# A nanobody against a Zona occludens toxin N-terminal domain

The nanobody covers a group of strands, with neighbouring loops and helical segments, on a Zona occludens toxin N-terminal domain-containing protein from Bacillales. This surface mixes exposed hydrophobic side chains with polar and charged ones. All structures and binding effects here come from computation, and none is measured.

Target sequence: MNVMAFTGFLGSGKTAGASVFAKAYQQRSGCTLYSNYGLQGAKMFSKLDDFKDIARQPSSILVLDEAHMDFDARSFSSNHVKFFTQVSYYLRKMRCTLILTTPNFGDIDSRIRGITNILVQVTKRNGYFYYDMFDLQSDRFLKTMRFRVENLEYYGEQIFDTTKMVTPIEIPDKKGDFKDFLDELKLISENYSVSAARQSPLAVGV

Starting nanobody: DVQLQESGGGLVQAGGSLRLSCAASGSITSMNKVGWWRQAPGKEREFVARIDENGKIRLADSVKGRFTISIDSAENTLALQMNRLKPEDTAVYYCFALKDIYYWGQGTQVTVSS

Co-folded model of the target and the binder:
Amino acid sequence: MNVMAFTGFLGSGKTAGASVFAKAYQQRSGCTLYSNYGLQGAKMFSKLDDFKDIARQPSSILVLDEAHMDFDARSFSSNHVKFFTQVSYYLRKMRCTLILTTPNFGDIDSRIRGITNILVQVTKRNGYFYYDMFDLQSDRFLKTMRFRVENLEYYGEQIFDTTKMVTPIEIPDKKGDFKDFLDELKLISENYSVSAARQSPLAVGV
Amino acid sequence: DVQLQESGGGLVQAGGSLRLSCAASGSITSMNKVGWWRQAPGKEREFVARIDENGKIRLADSVKGRFTISIDSAENTLALQMNRLKPEDTAVYYCFALKDIYYWGQGTQVTVSS
Repeated sequence: MNVMAFTGFLGSGKTAGASVFAKAYQQRSGCTLYSNYGLQGAKMFSKLDDFKDIARQPSSILVLDEAHMDFDARSFSSNHVKFFTQVSYYLRKMRCTLILTTPNFGDIDSRIRGITNILVQVTKRNGYFYYDMFDLQSDRFLKTMRFRVENLEYYGEQIFDTTKMVTPIEIPDKKGDFKDFLDELKLISENYSVSAARQSPLAVGV
Repeated sequence: DVQLQESGGGLVQAGGSLRLSCAASGSITSMNKVGWWRQAPGKEREFVARIDENGKIRLADSVKGRFTISIDSAENTLALQMNRLKPEDTAVYYCFALKDIYYWGQGTQVTVSS
């Protein structure tokens, strides 16, 4: 799984749910956590160059809140298009799981929709937030999770700052700088694979 | 908001046929995907068939060659023609549509007796 999207209207609990999922996954896997919204225990992610740090980690989770701000046609530069055309490849090479939040998944650029593995639709009713999970590649319904609104809102207040404004990811303006970024990112990822293999614990003599 | 209502379920002998229909409150041809899931007692809901926004069809391996999915644009309905039914096809069948989110109906029971 490389891409997961949480969709739902404002105040539906999508950011809190994405945060809970990301922290639970981190606890189970030991992944390095990154976010653009100040998630507790996450390194800040604000620019494309930050993917170099991600590429050096054994594995990472990146949570992008309000992802429609980065994937709206008006904010989409030619460098956005180039990167996101192959985003599945780059995420795999960096060993990075991407979690997005958006008010409406249908408004996300079709290239990002096409590579999304898991869609979580988030609703609020009867004092609960509901998280209906779907595998978009196999068209399977996976499961529904629910949390009491009061409990999840309280937890959310403890783990991220709701006053921080989310801004679009900074991307290099110059064509040469962007190409150099992509080339360097590939090199870091390839060298990590070689270095990890050479540094792997020796096989037990069995 | 998309409302979906299934019809055409029932009891049929093995080897028989049924045609399920799904009426939608919104234009079926404008959906990202439209299709069918099913859920047998004690089992997880599983994919059966879908048509995407480009008209591309996908069928589960277990139903290939036996089931046909189609859209009637004039009636704004989705259909599932089920032929050579087997007891293992017994399930509640749900119509689904992906627009902004997934929507699904209440389901229609299909029971295949040996």

Numbering runs sequentially along each chain rather than by an antibody scheme. Each candidate makes one substitution in the parent, the best nanobody so far, and is compared with it.

## CDR3 and the target's strands

Y102W is predicted to weaken binding. The nanobody's Y102 rests against target L119, F134 and L136, and its backbone hydrogen-bonds to target Q121. With tryptophan the complex has no reliable modelled arrangement, perhaps because the larger ring does not fit.

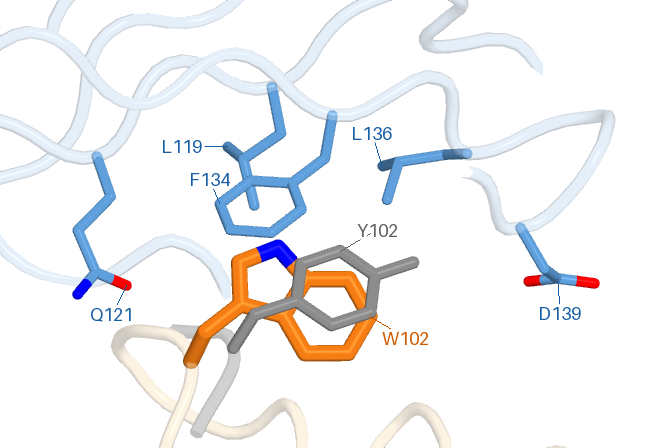
Y102W beside target L119, Q121, F134, L136 and D139, with the old side chain gray, the new one orange and target residues blue. In every panel, a dashed line is a polar contact in that particular model; a bond that most other predictions lack is treated as absent in the text.

D100N leaves predicted affinity essentially unchanged. The aspartate only grazes target T7 and N104 to G106, whereas asparagine hydrogen-bonds to the backbone of T7 and lies against N104. These added contacts bring no clear benefit, so D100 stays.

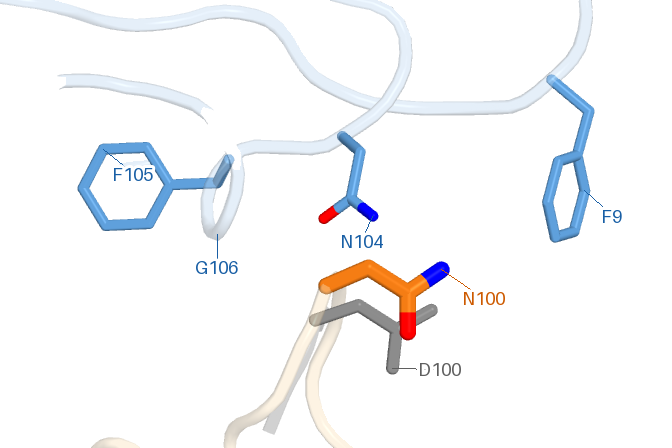
D100N near target F9, N104, F105 and G106.

With Y102R, predicted affinity is lower. Tyrosine's contacts give way to an uncertain binding mode, and a charged group plausibly sits poorly among target L119, F134 and L136.

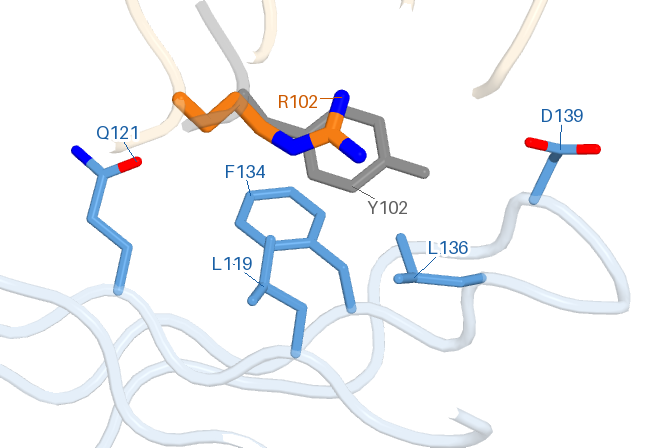
Y102R with target L119, F134 and L136.

Y102S is also expected to weaken binding, again without a dependable placement of the nanobody. Serine is probably too small and polar to cover the hydrophobic patch that tyrosine occupies.

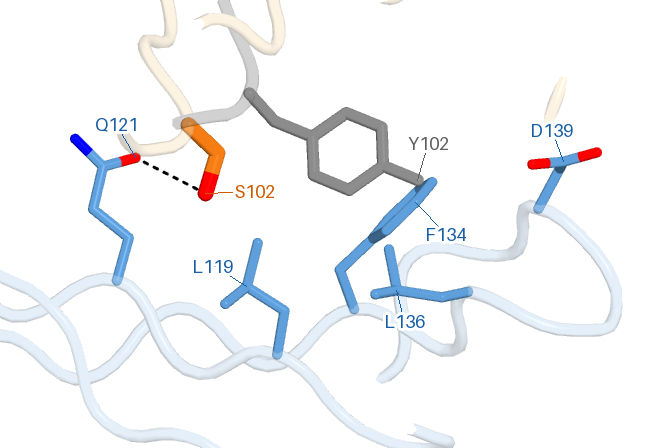
Y102S with target L119, Q121 and F134.

Y102F lowers predicted affinity as well. It removes only the hydroxyl, yet the modelled complex becomes uncertain. The starting tyrosine's packing and backbone hydrogen bond do not explain this sensitivity.

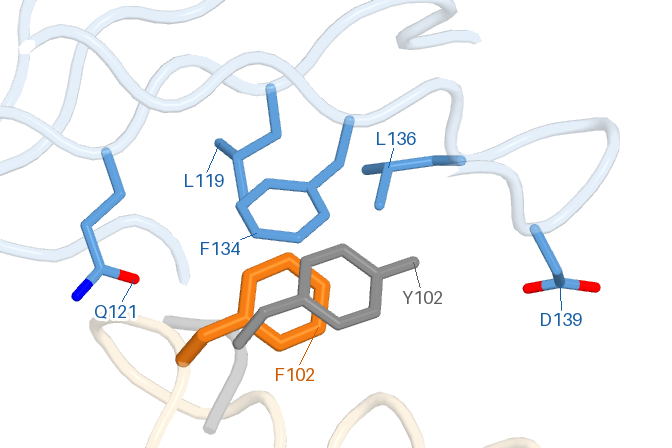
Y102F among target L119, F134, L136 and D139.

## CDR1, CDR2 and the first residues of CDR3

N32I, in CDR1, is predicted to strengthen binding. Asparagine hardly reaches target R113, while isoleucine packs against both R113 and F105 on the target's helical segments. A nonpolar side chain likely suits the phenylalanine ring and the aliphatic stem of the arginine. This candidate becomes the parent.

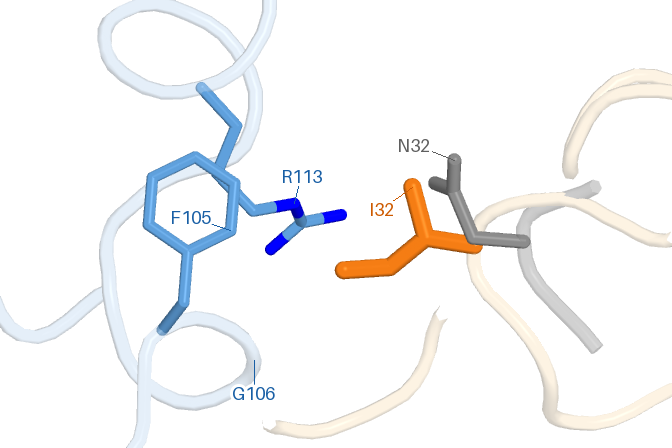
N32I next to target F105, G106 and R113.

R50K, in CDR2, gives lower predicted affinity. Arginine forms a salt bridge with target D139, and lysine keeps that bridge while also packing against the aspartate. The contacts alone do not account for the loss, though arginine's broad guanidinium group may hold the carboxylate better.

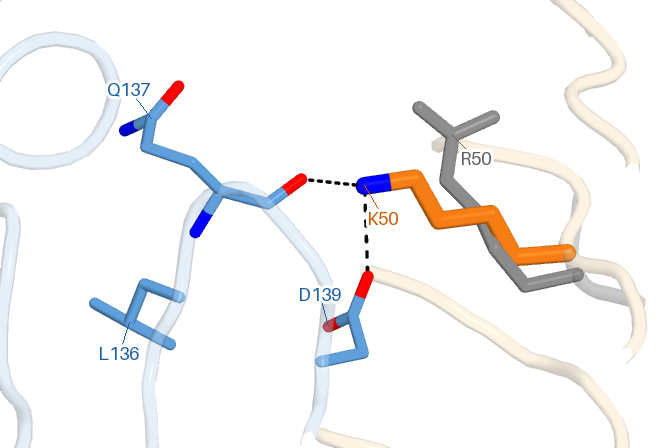
R50K with target L136, Q137 and D139.

K99I makes little difference to predicted binding. This CDR3 lysine just brushes target G106, and isoleucine is similarly remote from N104 and G106, leaving it little surface to bury. The parent keeps K99.

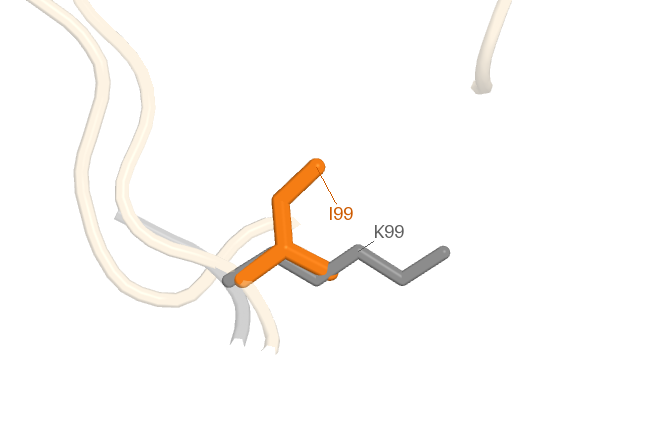
K99I, with no target residue near enough to be drawn.

R58Q is computed to weaken binding. In CDR2, R58 lies against target S138, hydrogen-bonds to its backbone and forms a salt bridge with D139. The shorter, neutral glutamine makes no lasting contact, and new packing of the nanobody's R50 on D139 does not appear to compensate.

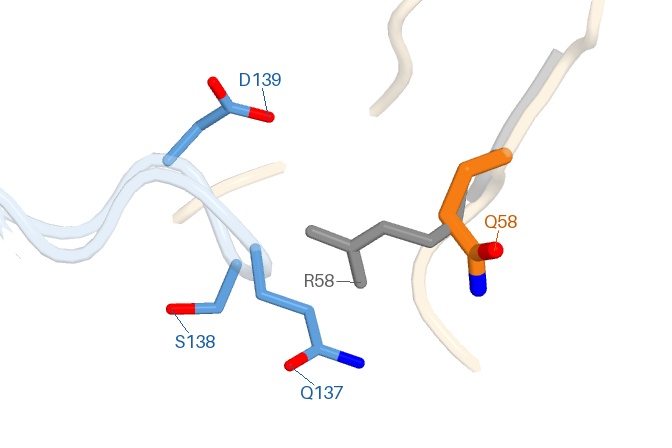
R58Q beside target Q137, S138 and D139.

## CDR3 at the hydrophobic patch

Predicted affinity is far lower with L98G. The leucine touches target L119 and L136 only lightly, but glycine leaves no trustworthy model of the complex. Leucine may help hold CDR3 in shape, a role that flexible glycine would fill poorly.

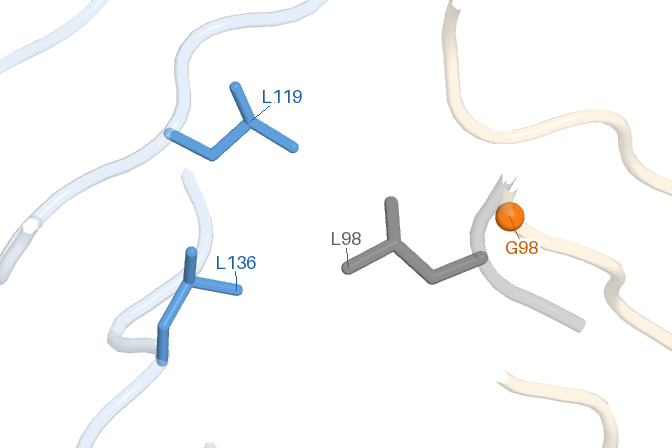
L98G near target L119 and L136.

Y102I is predicted to strengthen binding. Isoleucine retains the packing on target L119 and F134 and the backbone hydrogen bond to Q121, and it also packs against Q121. It gives up tyrosine's contact with L136 and a hydrogen bond that tyrosine makes to D139 in this parent.

Elsewhere, the nanobody's W37, R58 and L98 gain packing on target F141, D139 and F105 respectively, while its K33 loses packing on D139. A compact, branched hydrophobic residue may let the whole interface seat better, and its shape suits a strand-like backbone. I102 is carried forward.

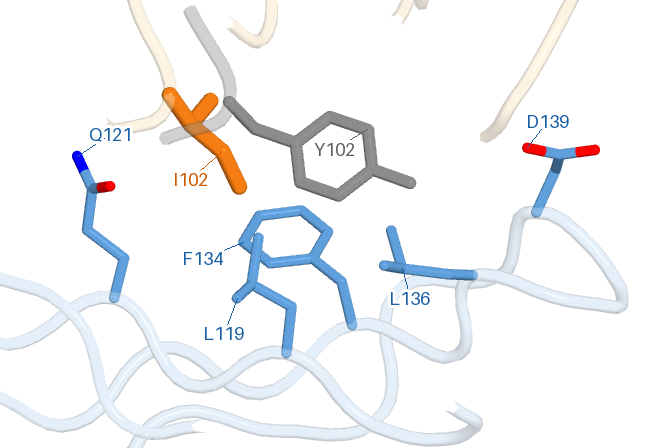
Y102I with target L119, Q121, F134, L136 and D139.

I102K is predicted to weaken binding sharply. Lysine preserves the backbone hydrogen bond to target Q121 and the contact with F134, but loses isoleucine's packing on L119 and Q121. As with arginine earlier, a charge seems ill suited to this patch.

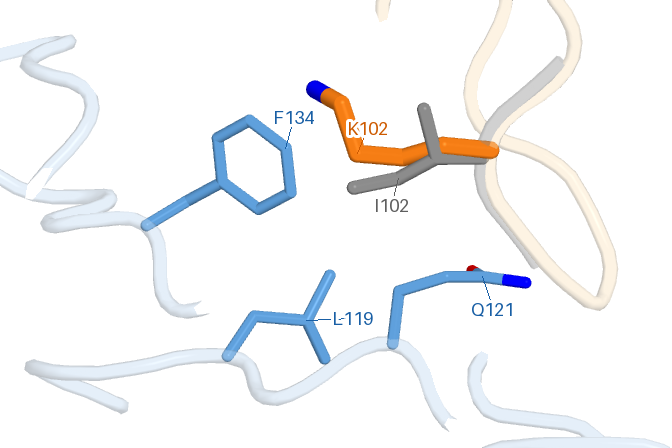
I102K against target L119, Q121 and F134.

## The loop around target D139

R58S lowers predicted affinity. Arginine packs against target D139 and pairs with its charge, whereas serine has no stable contact. The nanobody's K33 also loses its salt bridge to D139 and its hydrogen bond to the L136 backbone, suggesting that the basic residues here support one another.

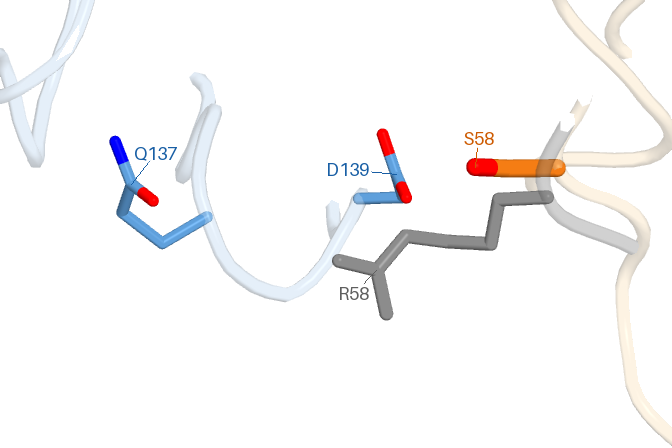
R58S near target Q137 and D139.

For R58K, predicted affinity is about level with the parent's. Lysine reproduces arginine's packing and salt bridge at target D139, although the nanobody's R50 loses its own bridge. Taken with the glutamine and serine candidates, this suggests that position 58 needs a long, positive side chain. R58 is retained.

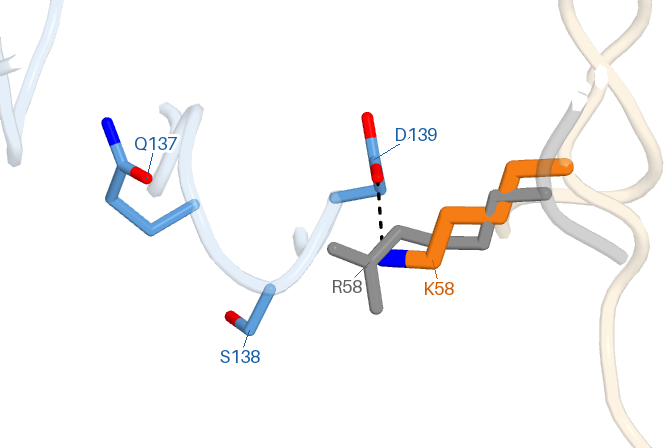
R58K with target Q137, S138 and D139.

With K33R, in CDR1, predicted affinity is higher. Arginine keeps lysine's salt bridge to target D139 and hydrogen bond to the L136 backbone, and adds packing against L136. Its longer, flatter side chain probably covers the leucine while still serving both polar partners. R33 joins the parent.

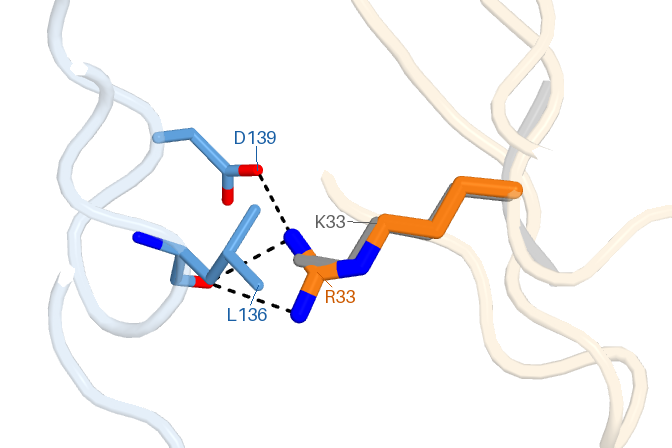
K33R beside target L136 and D139.

## CDR3 around target L119

I102F is expected to weaken binding. Phenylalanine keeps isoleucine's contacts with target L119, F134 and Q121 and reaches L136 too. However, the nanobody's K99 loses a backbone-to-backbone hydrogen bond with target G106, and its I101 loses packing on target G8. The ring may shift the rest of CDR3, costing more than it adds.

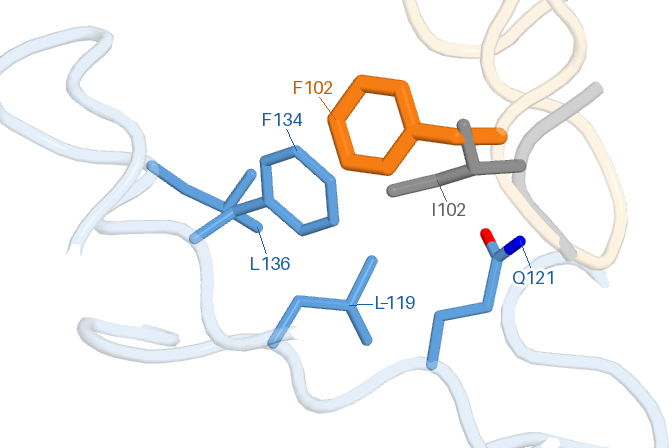
I102F among target L119, Q121, F134 and L136.

L98Y brings a large drop in predicted affinity. In this parent, leucine packs against target F105 and L119, while tyrosine yields no well-defined binding mode. Since both glycine and tyrosine fare badly, the position seems to need a hydrophobic side chain of intermediate size.

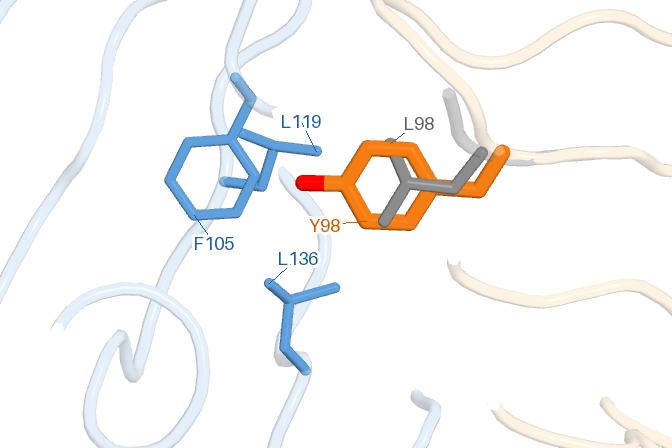
L98Y with target F105, L119 and L136.

## The resulting interface

The best design combines N32I, Y102I and K33R. Its predicted affinity is much higher than that of the starting nanobody, and its interface is modelled with confidence.

Final nanobody: DVQLQESGGGLVQAGGSLRLSCAASGSITSMIRVGWWRQAPGKEREFVARIDENGKIRLADSVKGRFTISIDSAENTLALQMNRLKPEDTAVYYCFALKDIIYWGQGTQVTVSS

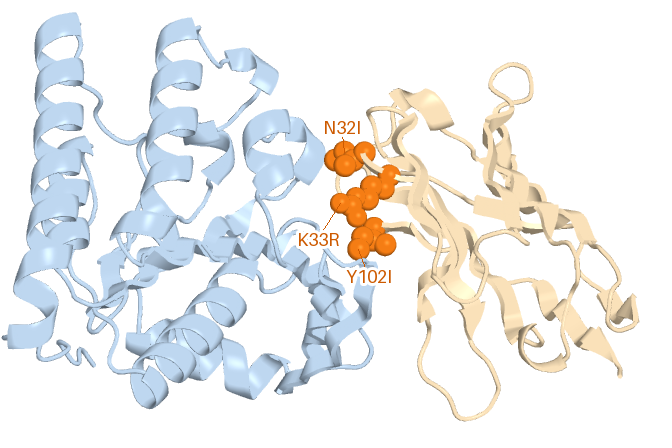
The whole final complex, with the target pale blue, the nanobody pale orange and the side chains that differ from the start as orange spheres.

The predictions favor surrounding target D139 with long, positive side chains. Arginine is preferred to lysine at nanobody positions 33 and 50, and either serves at 58, where glutamine and serine do worse.

They also favor medium-sized aliphatic residues on the target's hydrophobic surface: the nanobody's I102 on L119 and F134, its L98 on F105 and L119, and its I32 on F105 and R113. At 102, the aromatic, charged and small polar alternatives tried are best avoided, as are glycine and tyrosine at 98.

The nanobody's K99 and D100 hydrogen-bond to the target backbone, and each tolerates the one substitution tried. Other modelled contacts remain untested by substitution: framework W37, F47 and W104 around target F134 and D139 to F141, the nanobody's I101 on target T7 to F9 and Q121, and its E53 paired with target R113. Overall, the predictions favor positive charge around D139 and closely fitting, nonaromatic hydrophobic side chains at 32, 98 and 102.